The target was the MAGE domain of human melanoma-associated antigen B18.

Target sequence: LNKKVVSLVHFLLQKYETKEPITKGDMIKFVIRKDKCHFNEILKRASEHMELALGVDLKEVDPIRHYYAFFSKLDLTYDETTSDEEKIPKTGLLMIALGVIFLNGNRAPEEAVWEIMNMMGVYADRKHFLYGDPRKVMTKDLVQLKYLEYQQVPNSDPPRYEFLWGPRAHAETSKMKVLEFVAKIHDTVPSAFPSCYEEA

Starting binder sequence: SLRQELLDDVDELVALVDKNVGSEEKKEEMRELAKETKEKIRKSKTPKAQKHNFRAFFIEVVPAIFSNAKQ

Folding the sequences together gives this model.
């Protein structure tokens, strides 16, 4: 089943990159094949991997013909010259950052955010193939887009910085939606985070 | 070159899996997937295909690190 999940991720990623239609029939025919009795489980796992890494939801939009489409969790509004491929990785990065901020009580020390990013091989001081300049993305680009706030902790000396949700994060998502995302990462339910669950 | 950079990046992600994932079974699965991914990157003729294969691997690494990690 894990190999079928990996293969389905390849298939779904190709369809997302090419903007081609996605059907249950094609997923079974080309990827799942003999394991069609496990279709729902394989699709659930593959779509969760896409969601966690890329910040997209895969939804059935035609239940009669079993057509599926991707919906971004956030609508990152770069200028029109920015390709969709450049936008997708940043949505996933942003969703993870929003989760870290919420779990830290709605203010996260910069170091706490980078600790989680470093686990995925995303480092503030290194060029990243998918994200380019992660420090710029996190402290400038996403702040300029109003998804994050990046500010000096009051009275800190030496200066320390923290991340908060920006107004567009509040407008386009919610604490419960972000907690659901975090719970999926940890393979659990939102109520497993009692403080955050009560606040959400 | 892009190919070599992506091959090096795959190796770095495997090191992060080894460091952060507690399950030996999951580590072995990710090492095998990394070997397959590197072969696909080596065979890929275009930057787009190379990027696709790396991105697909990255999509698997994220849940592996957080789902099976200590935190």
């Amino acid at each position: 089943l894990n190999k079928k999940v990996v293969s389905l991720v390849h298939f779904l990623l190709q369809k997302y990159e090419t903007k081609e239609p996605i059907t249950k029939g094609d997923m079974i025919k080309f990827v799942i094949r003999k394991d069609k009795c496990h279709f729902n489980e394989i699709l659930k796992r593959a779509s969760e991997h896409m969601e966690l890494a890329l910040g997209v939801d895969l939804k059935e939009v035609d239940p009669i013909r079993h057509y599926y489409a991707f919906f971004s969790k956030l609508d990152l509004t770069y200028d029109e010259t920015t390709s969709d491929e450049e936008k997708i990785p940043k949505t996933g990065l942003l969703m993870i950052a929003l989760g870290v901020i919420f779990l830290n009580g709605n203010r996260a020390p910069e170091e706490a955010v980078w600790e989680i990013m470093n686990m995925m091989g995303v480092y503030a001081d290194r060029k990243h193939f998918l994200y380019g300049d992660p420090r710029k993305v996190m402290t400038k680009d996403l702040v300029q887009l109003k998804y994050l706030e990046y500010q000096q902790v009051p009275n800190s000396d030496p200066p320390r910085y923290e991340f908060l949700w920006g107004p567009r994060a509040h407008a386009e998502t919610s604490k419960m939606k972000v907690l659901e995302f975090v719970a999926k990462i940890h393979d659990t339910v939102p109520s497993a985070f009692p403080s955050c669950y009560e606040e959400a | 070159s892009l190919r070599q950079e992506l091959l090096d990046d795959v190796d770095e992600l495997v090191a992060l899996v080894d460091k952060n994932v507690g399950s030996e079974e999951k580590k072995e699965e990710m090492r095998e997937l990394a070997k397959e991914t590197k072969e696909k990157i080596r065979k890929s003729k275009t930057p787009k295909a190379q990027k696709h294969n790396f991105r697909a691997f990255f999509i698997e690494v994220v849940p592996a690190i957080f789902s099976n990690a200590k935190q």

All structures here were modelled, and every effect on binding is a computed estimate that no experiment has tested.

## Variant 1: positions 59 and 62

With Ile59 to Ser and Val62 to Trp, the binder was predicted to perform far worse than the starting sequence. On its third helix, Ile59 had nestled among target Val9, Leu13, His49, Met50, Ala53 and Leu54, and Val62 against target Leu52, Ala53 and Met120. The variant could not be placed reliably. Serine probably left a hydrophobic hollow unfilled, and tryptophan may have been too bulky.

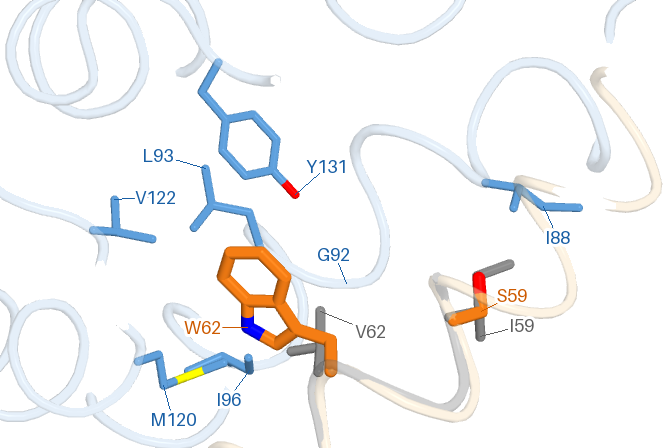
Val62 to Trp and Ile59 to Ser, with the old binder overlaid on the new pose: old side chains gray, new ones orange, and target residues, including Ile96 and Met120, blue. Each close-up shows one of several predicted models, with close polar atoms joined by dashes; the description keeps to bonds found in a majority of the models.

## Variant 2: positions 20 and 66

With Asn20 to Phe and Phe66 to Pro in place, the modelled binder badly underperformed the parent sequence and found no convincing pose. Asn20, on helix 1, had touched target Met119, while Phe66, on helix 3, had covered target Ile116, Met119, Met120 and Ile185. Proline would shrink that cover and could distort the helix.

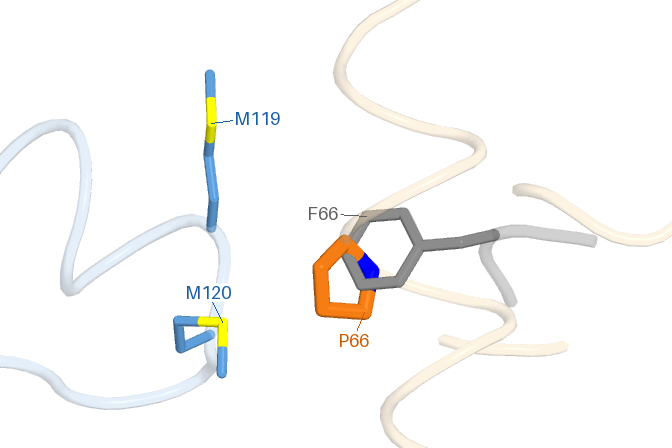
Phe66 to Pro near target Met119 and Met120, with the old binder overlaid on the new pose.

## Variant 3: positions 16 and 52

The binder was modified through Leu16 to Arg and His52 to Lys, and its predicted affinity fell sharply. Leu16, on helix 1, had only grazed the target around Met119. His52, on helix 3, had hydrogen-bonded to target His10 and Glu17 and leaned on Leu13 and Gln14. Lysine may not reproduce that ring's fit, but no trustworthy pose emerged to show it.

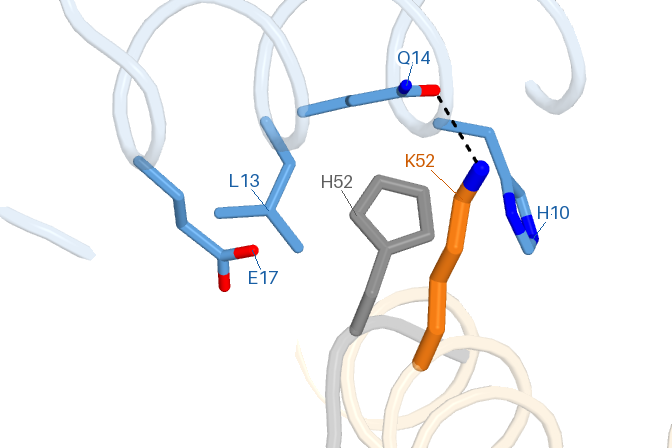
His52 to Lys beside target His10, Leu13, Gln14 and Glu17.

## Variant 4: positions 51 and 62

With Lys51 to Asp and Val62 to Arg, the model suggested far less avid binding and left the pose uncertain. Lys51, on helix 3, had rested on target Phe129. Arginine brought a long, charged side chain to valine's hydrophobic seat, a plausible cause, although either edit could have contributed.

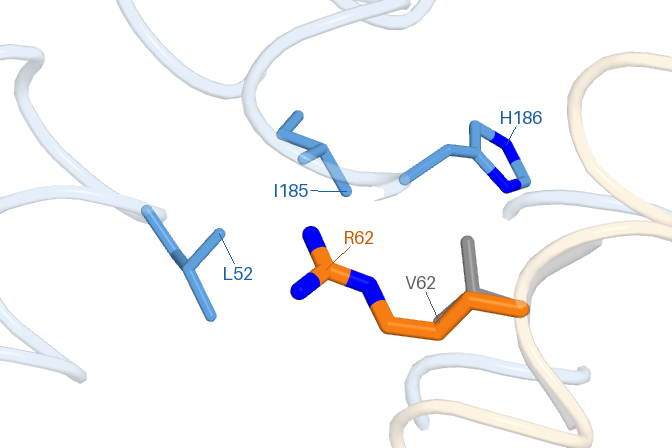
Val62 to Arg near target Leu52, Ile185 and His186, with the old binder overlaid on the new pose.

## Variant 5: positions 9 and 63

For Asp9 to Asn and Pro63 to His, the model expected binding to rise. Position 9, on helix 1, only brushed target Phe129 in either form. His63 kept proline's packing against target His49 and added a hydrogen bond to it. Removing proline may also have regularized helix 3. Both edits entered the parent sequence.

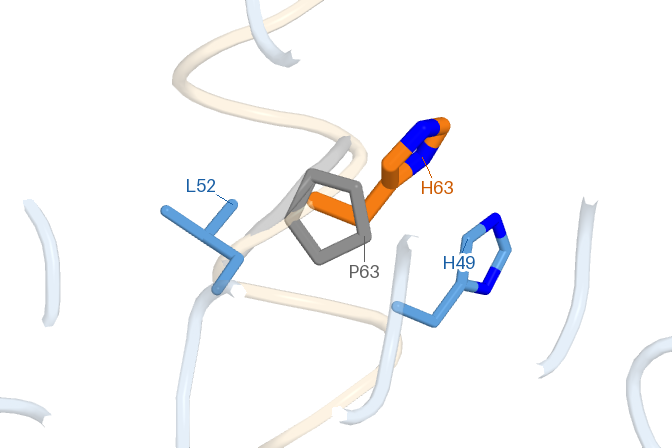
Pro63 to His beside target His49 and Leu52.

## Variant 6: positions 20 and 58

The form carrying Asn20 to Tyr and Phe58 to Trp was predicted to perform on a par with the parent sequence, which was retained. Tyr20 still lay against target Met119. On helix 3, Trp58 kept phenylalanine's contacts with target His128, Leu130 and Tyr131 and hydrogen-bonded to the Met120 backbone. Binder Leu2 and Leu6 lost target Phe129, however, perhaps cancelling any gain.

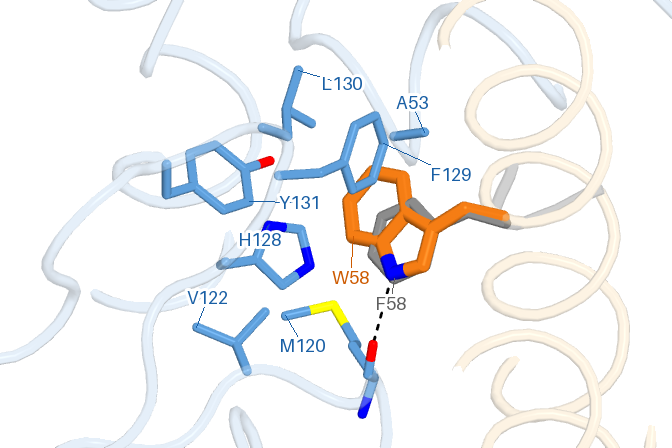
Phe58 to Trp among target Met120, His128, Leu130 and Tyr131.

## Variant 7: positions 16 and 52

With Leu16 to Arg and His52 to Glu in place, the modelled binder greatly underperformed the parent sequence and had no dependable pose. Glutamate might be repelled by target Glu17, formerly histidine's hydrogen-bond partner. Because Arg16 was also present in variant 3, neither result could be pinned on position 52.

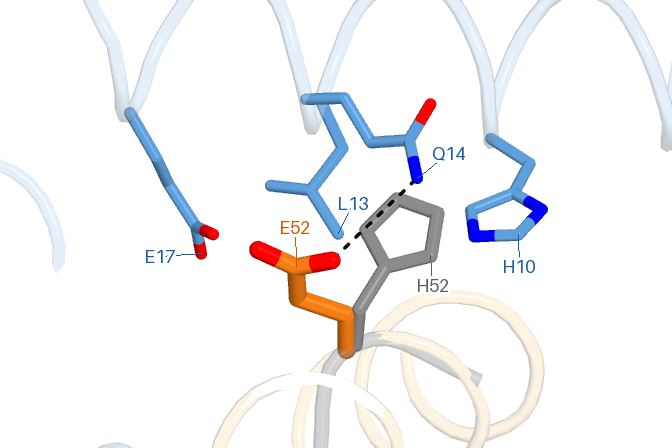
His52 to Glu beside target His10, Leu13, Gln14 and Glu17.

## Variant 8: positions 55 and 60

Helix 3 was modified through Arg55 to Lys and Glu60 to Leu, and predicted affinity rose. Lys55 preserved the salt bridge to target Glu17, while trading arginine's hydrogen bond to the target backbone at Phe129 for bonds at Glu85 and Glu86. Leu60 gave up a hydrogen bond to target His49 but packed against it, Val6 and Val9, a largely nonpolar patch that probably suited leucine. Both edits were carried forward.

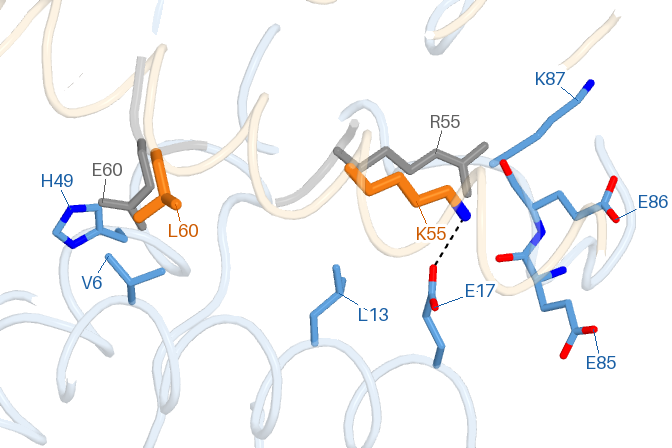
Arg55 to Lys and Glu60 to Leu with target Val6, Glu17, His49, Glu85 and Glu86.

## Variant 9: positions 55 and 63

With Lys55 to Tyr and His63 to Ser, the binder was expected to bind far less avidly. Tyr55 hydrogen-bonded to target Glu86 but could not keep the Glu17 salt bridge. Ser63 retained the hydrogen bond to target His49 but no longer reached Leu52. Lost charge pairing and thinner packing may both have mattered.

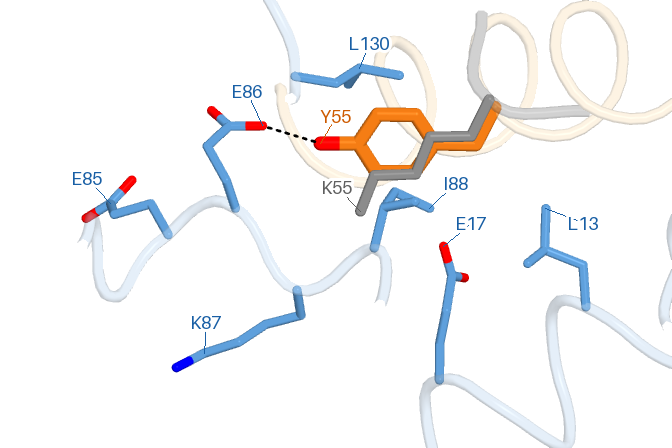
Lys55 to Tyr near target Glu17, Glu86, Ile88 and Leu130.

## Variant 10: positions 58 and 67

For Phe58 to Tyr and Ser67 to Leu, the model expected binding to hold. Tyr58 stayed against target Ile88, Leu130 and Tyr131, adding a hydrogen bond to the last. Leu67, late in helix 3, exchanged serine's bond to the target Ile185 backbone for contact with Asp187. The trade appeared roughly even, and neither edit was kept.

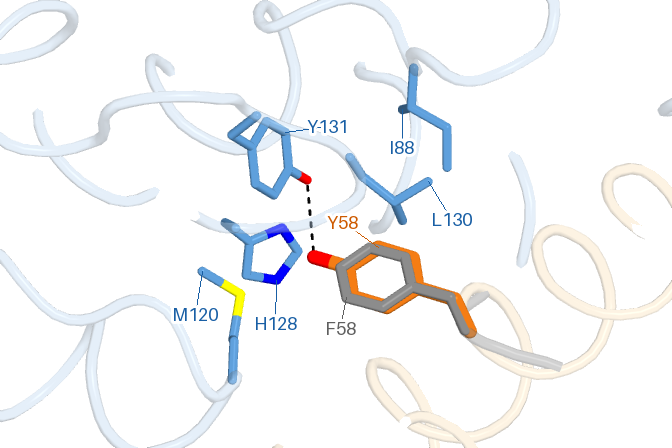
Phe58 to Tyr among target Ile88, His128, Leu130 and Tyr131.

## Variant 11: positions 5 and 51

The form carrying Glu5 to Trp and Lys51 to Gly was predicted to perform worse than the parent sequence. Trp5, on helix 1, touched target Phe129 as glutamate had. Gly51 forfeited lysine's salt bridge to target Glu86 and most of its contact with Phe129. That loss, with glycine's tendency to loosen helices, seemed the likelier explanation.

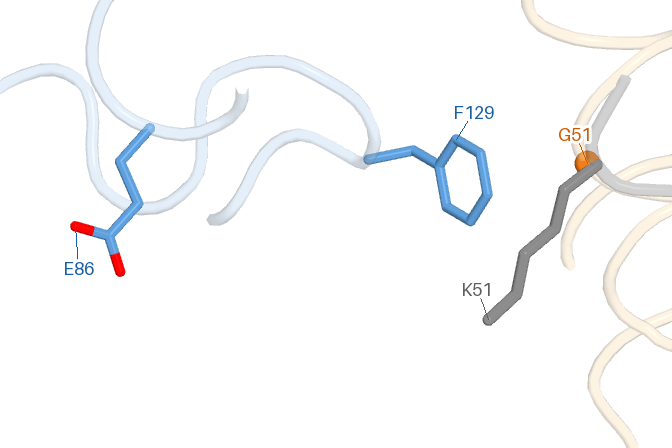
Lys51 to Gly beside target Glu86 and Phe129.

## Variant 12: positions 58 and 60

With Phe58 to Tyr and Leu60 to Trp in place, the modelled binder fell far short of the parent sequence. Tyr58 now hydrogen-bonded to target His128 and the Met120 backbone, and Trp60 added target Val5 to leucine's contacts. Yet binder Leu2, Glu5 and Leu6 all lost target Phe129. Since Tyr58 was tolerated in variant 10, suspicion fell on tryptophan, whose bulk may have shifted the binder.

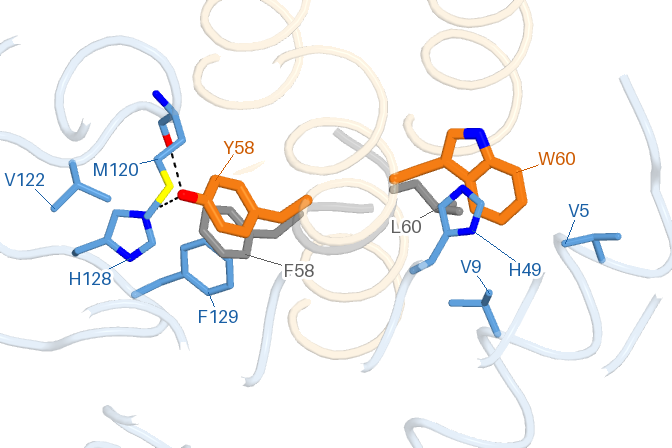
Phe58 to Tyr and Leu60 to Trp with target Val5, Val9, His49, Met120 and His128.

## Variant 13: positions 12 and 69

The binder was modified through Glu12 to Thr and Ala69 to Tyr, and its computed affinity fell. Glu12, on helix 1, had formed a salt bridge with target Arg126, whereas the shorter, neutral threonine found no lasting partner. Tyr69, in the binder's tail, packed against target Met119, which alanine had only skimmed, but apparently did not compensate.

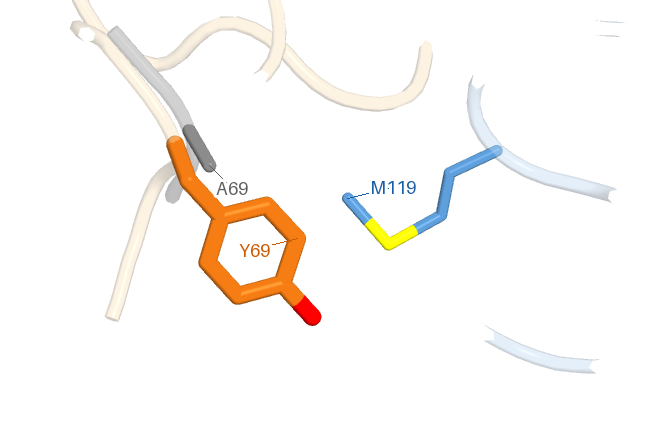
Ala69 to Tyr beside target Met119.

## Variant 14: positions 55 and 65

With Lys55 to His and Ile65 to Phe, the prediction was for far less avid binding. His55 hydrogen-bonded to the target Phe129 backbone but lost lysine's links to Glu17, Glu85 and Glu86. Phe65, on helix 3, kept target Met119 and added Met120. As in variant 9, the broken salt bridge was a likely culprit, though it was not tested alone.

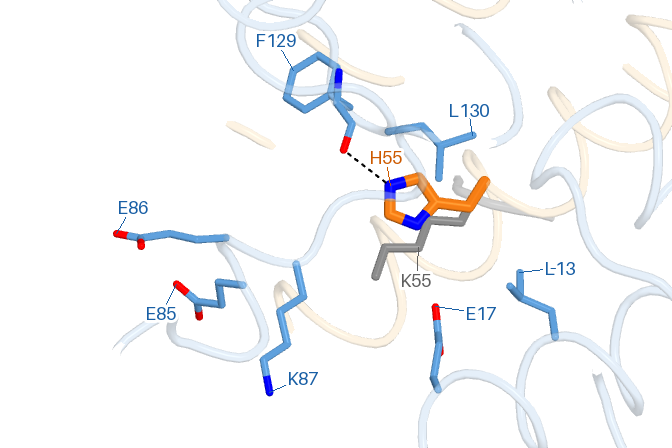
Lys55 to His near target Glu17, Glu86, Phe129 and Leu130.

## Variant 15: positions 62 and 66

For Val62 to Ile and Phe66 to Leu, the model expected binding to rise. Ile62 kept target Met120 and exchanged Leu52 for Ala53. Leu66 kept target Leu52 and Met120, left Ile116 and Met119, and reached Ile96. One turn apart, the larger and smaller side chains may have fitted this hydrophobic surface better as a pair. Both joined the parent sequence.

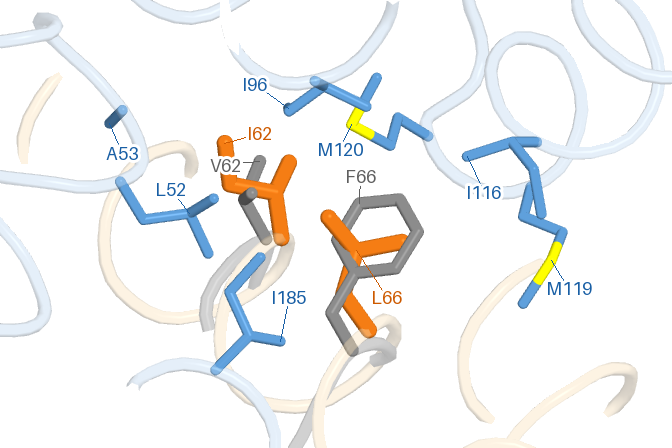
Phe66 to Leu and Val62 to Ile among target Leu52, Ala53, Ile96 and Met120.

## Variant 16: positions 5 and 52

The form carrying Glu5 to Asp and His52 to Asp was predicted to perform far worse than the parent sequence. Asp5 lost only a glancing contact with target Phe129. Asp52 lost histidine's hold on target His10, Leu13 and Gln14 and put negative charge near target Glu17 and Glu85, so repulsion probably compounded the poorer fit.

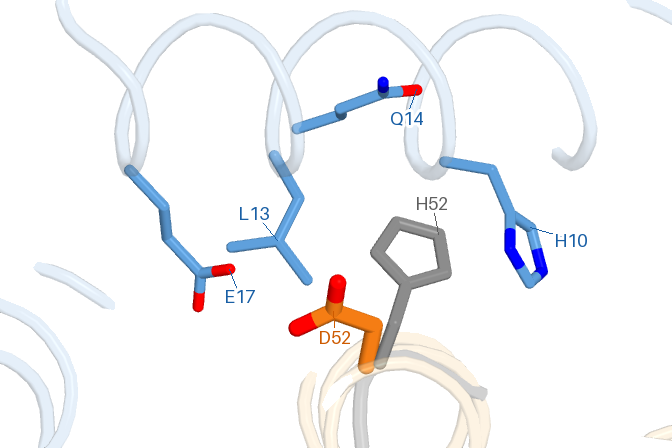
His52 to Asp beside target His10, Leu13, Gln14 and Glu17.

## What the target wants

The best design was variant 15, predicted to bind far better than the start. It carried Asp9 to Asn, Arg55 to Lys, Glu60 to Leu, Val62 to Ile, Pro63 to His and Phe66 to Leu.

Final binder sequence: SLRQELLDNVDELVALVDKNVGSEEKKEEMRELAKETKEKIRKSKTPKAQKHNFKAFFILVIHAILSNAKQ

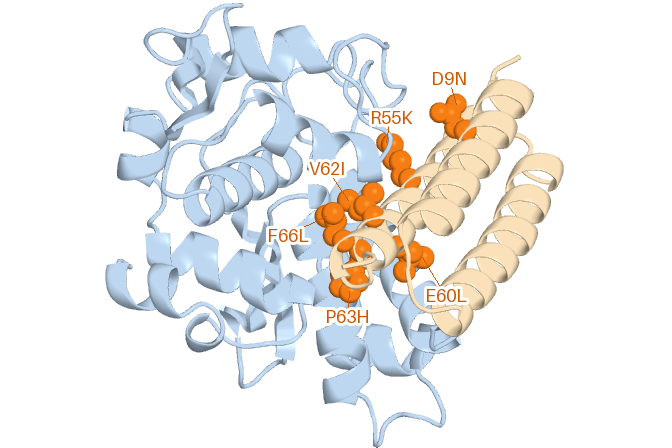
The final complex, with the target pale blue, the binder pale orange and side chains that differ from the start as orange spheres.

Because edits came in pairs, individual preferences remain inferences. The predictions favored an interface carried by binder helix 3, with medium-sized aliphatic side chains at its center: Ile59 and Leu60 against target Val9 and His49, and Ile62 and Leu66 against target Met120. Binder position 58 accepted Phe, Tyr or Trp.

Around that core, they favored binder His52 against target His10, His63 against target His49, a positive charge at 55 for target Glu17, Lys51 near target Glu86 and Phe129, and Glu12 for target Arg126. They disfavored variants with acidic residues at binder position 51 or 52, neutral rings at 55, serine at 59, tryptophan at 60 or 62, arginine at 16 or 62, or glycine or proline introduced into helix 3.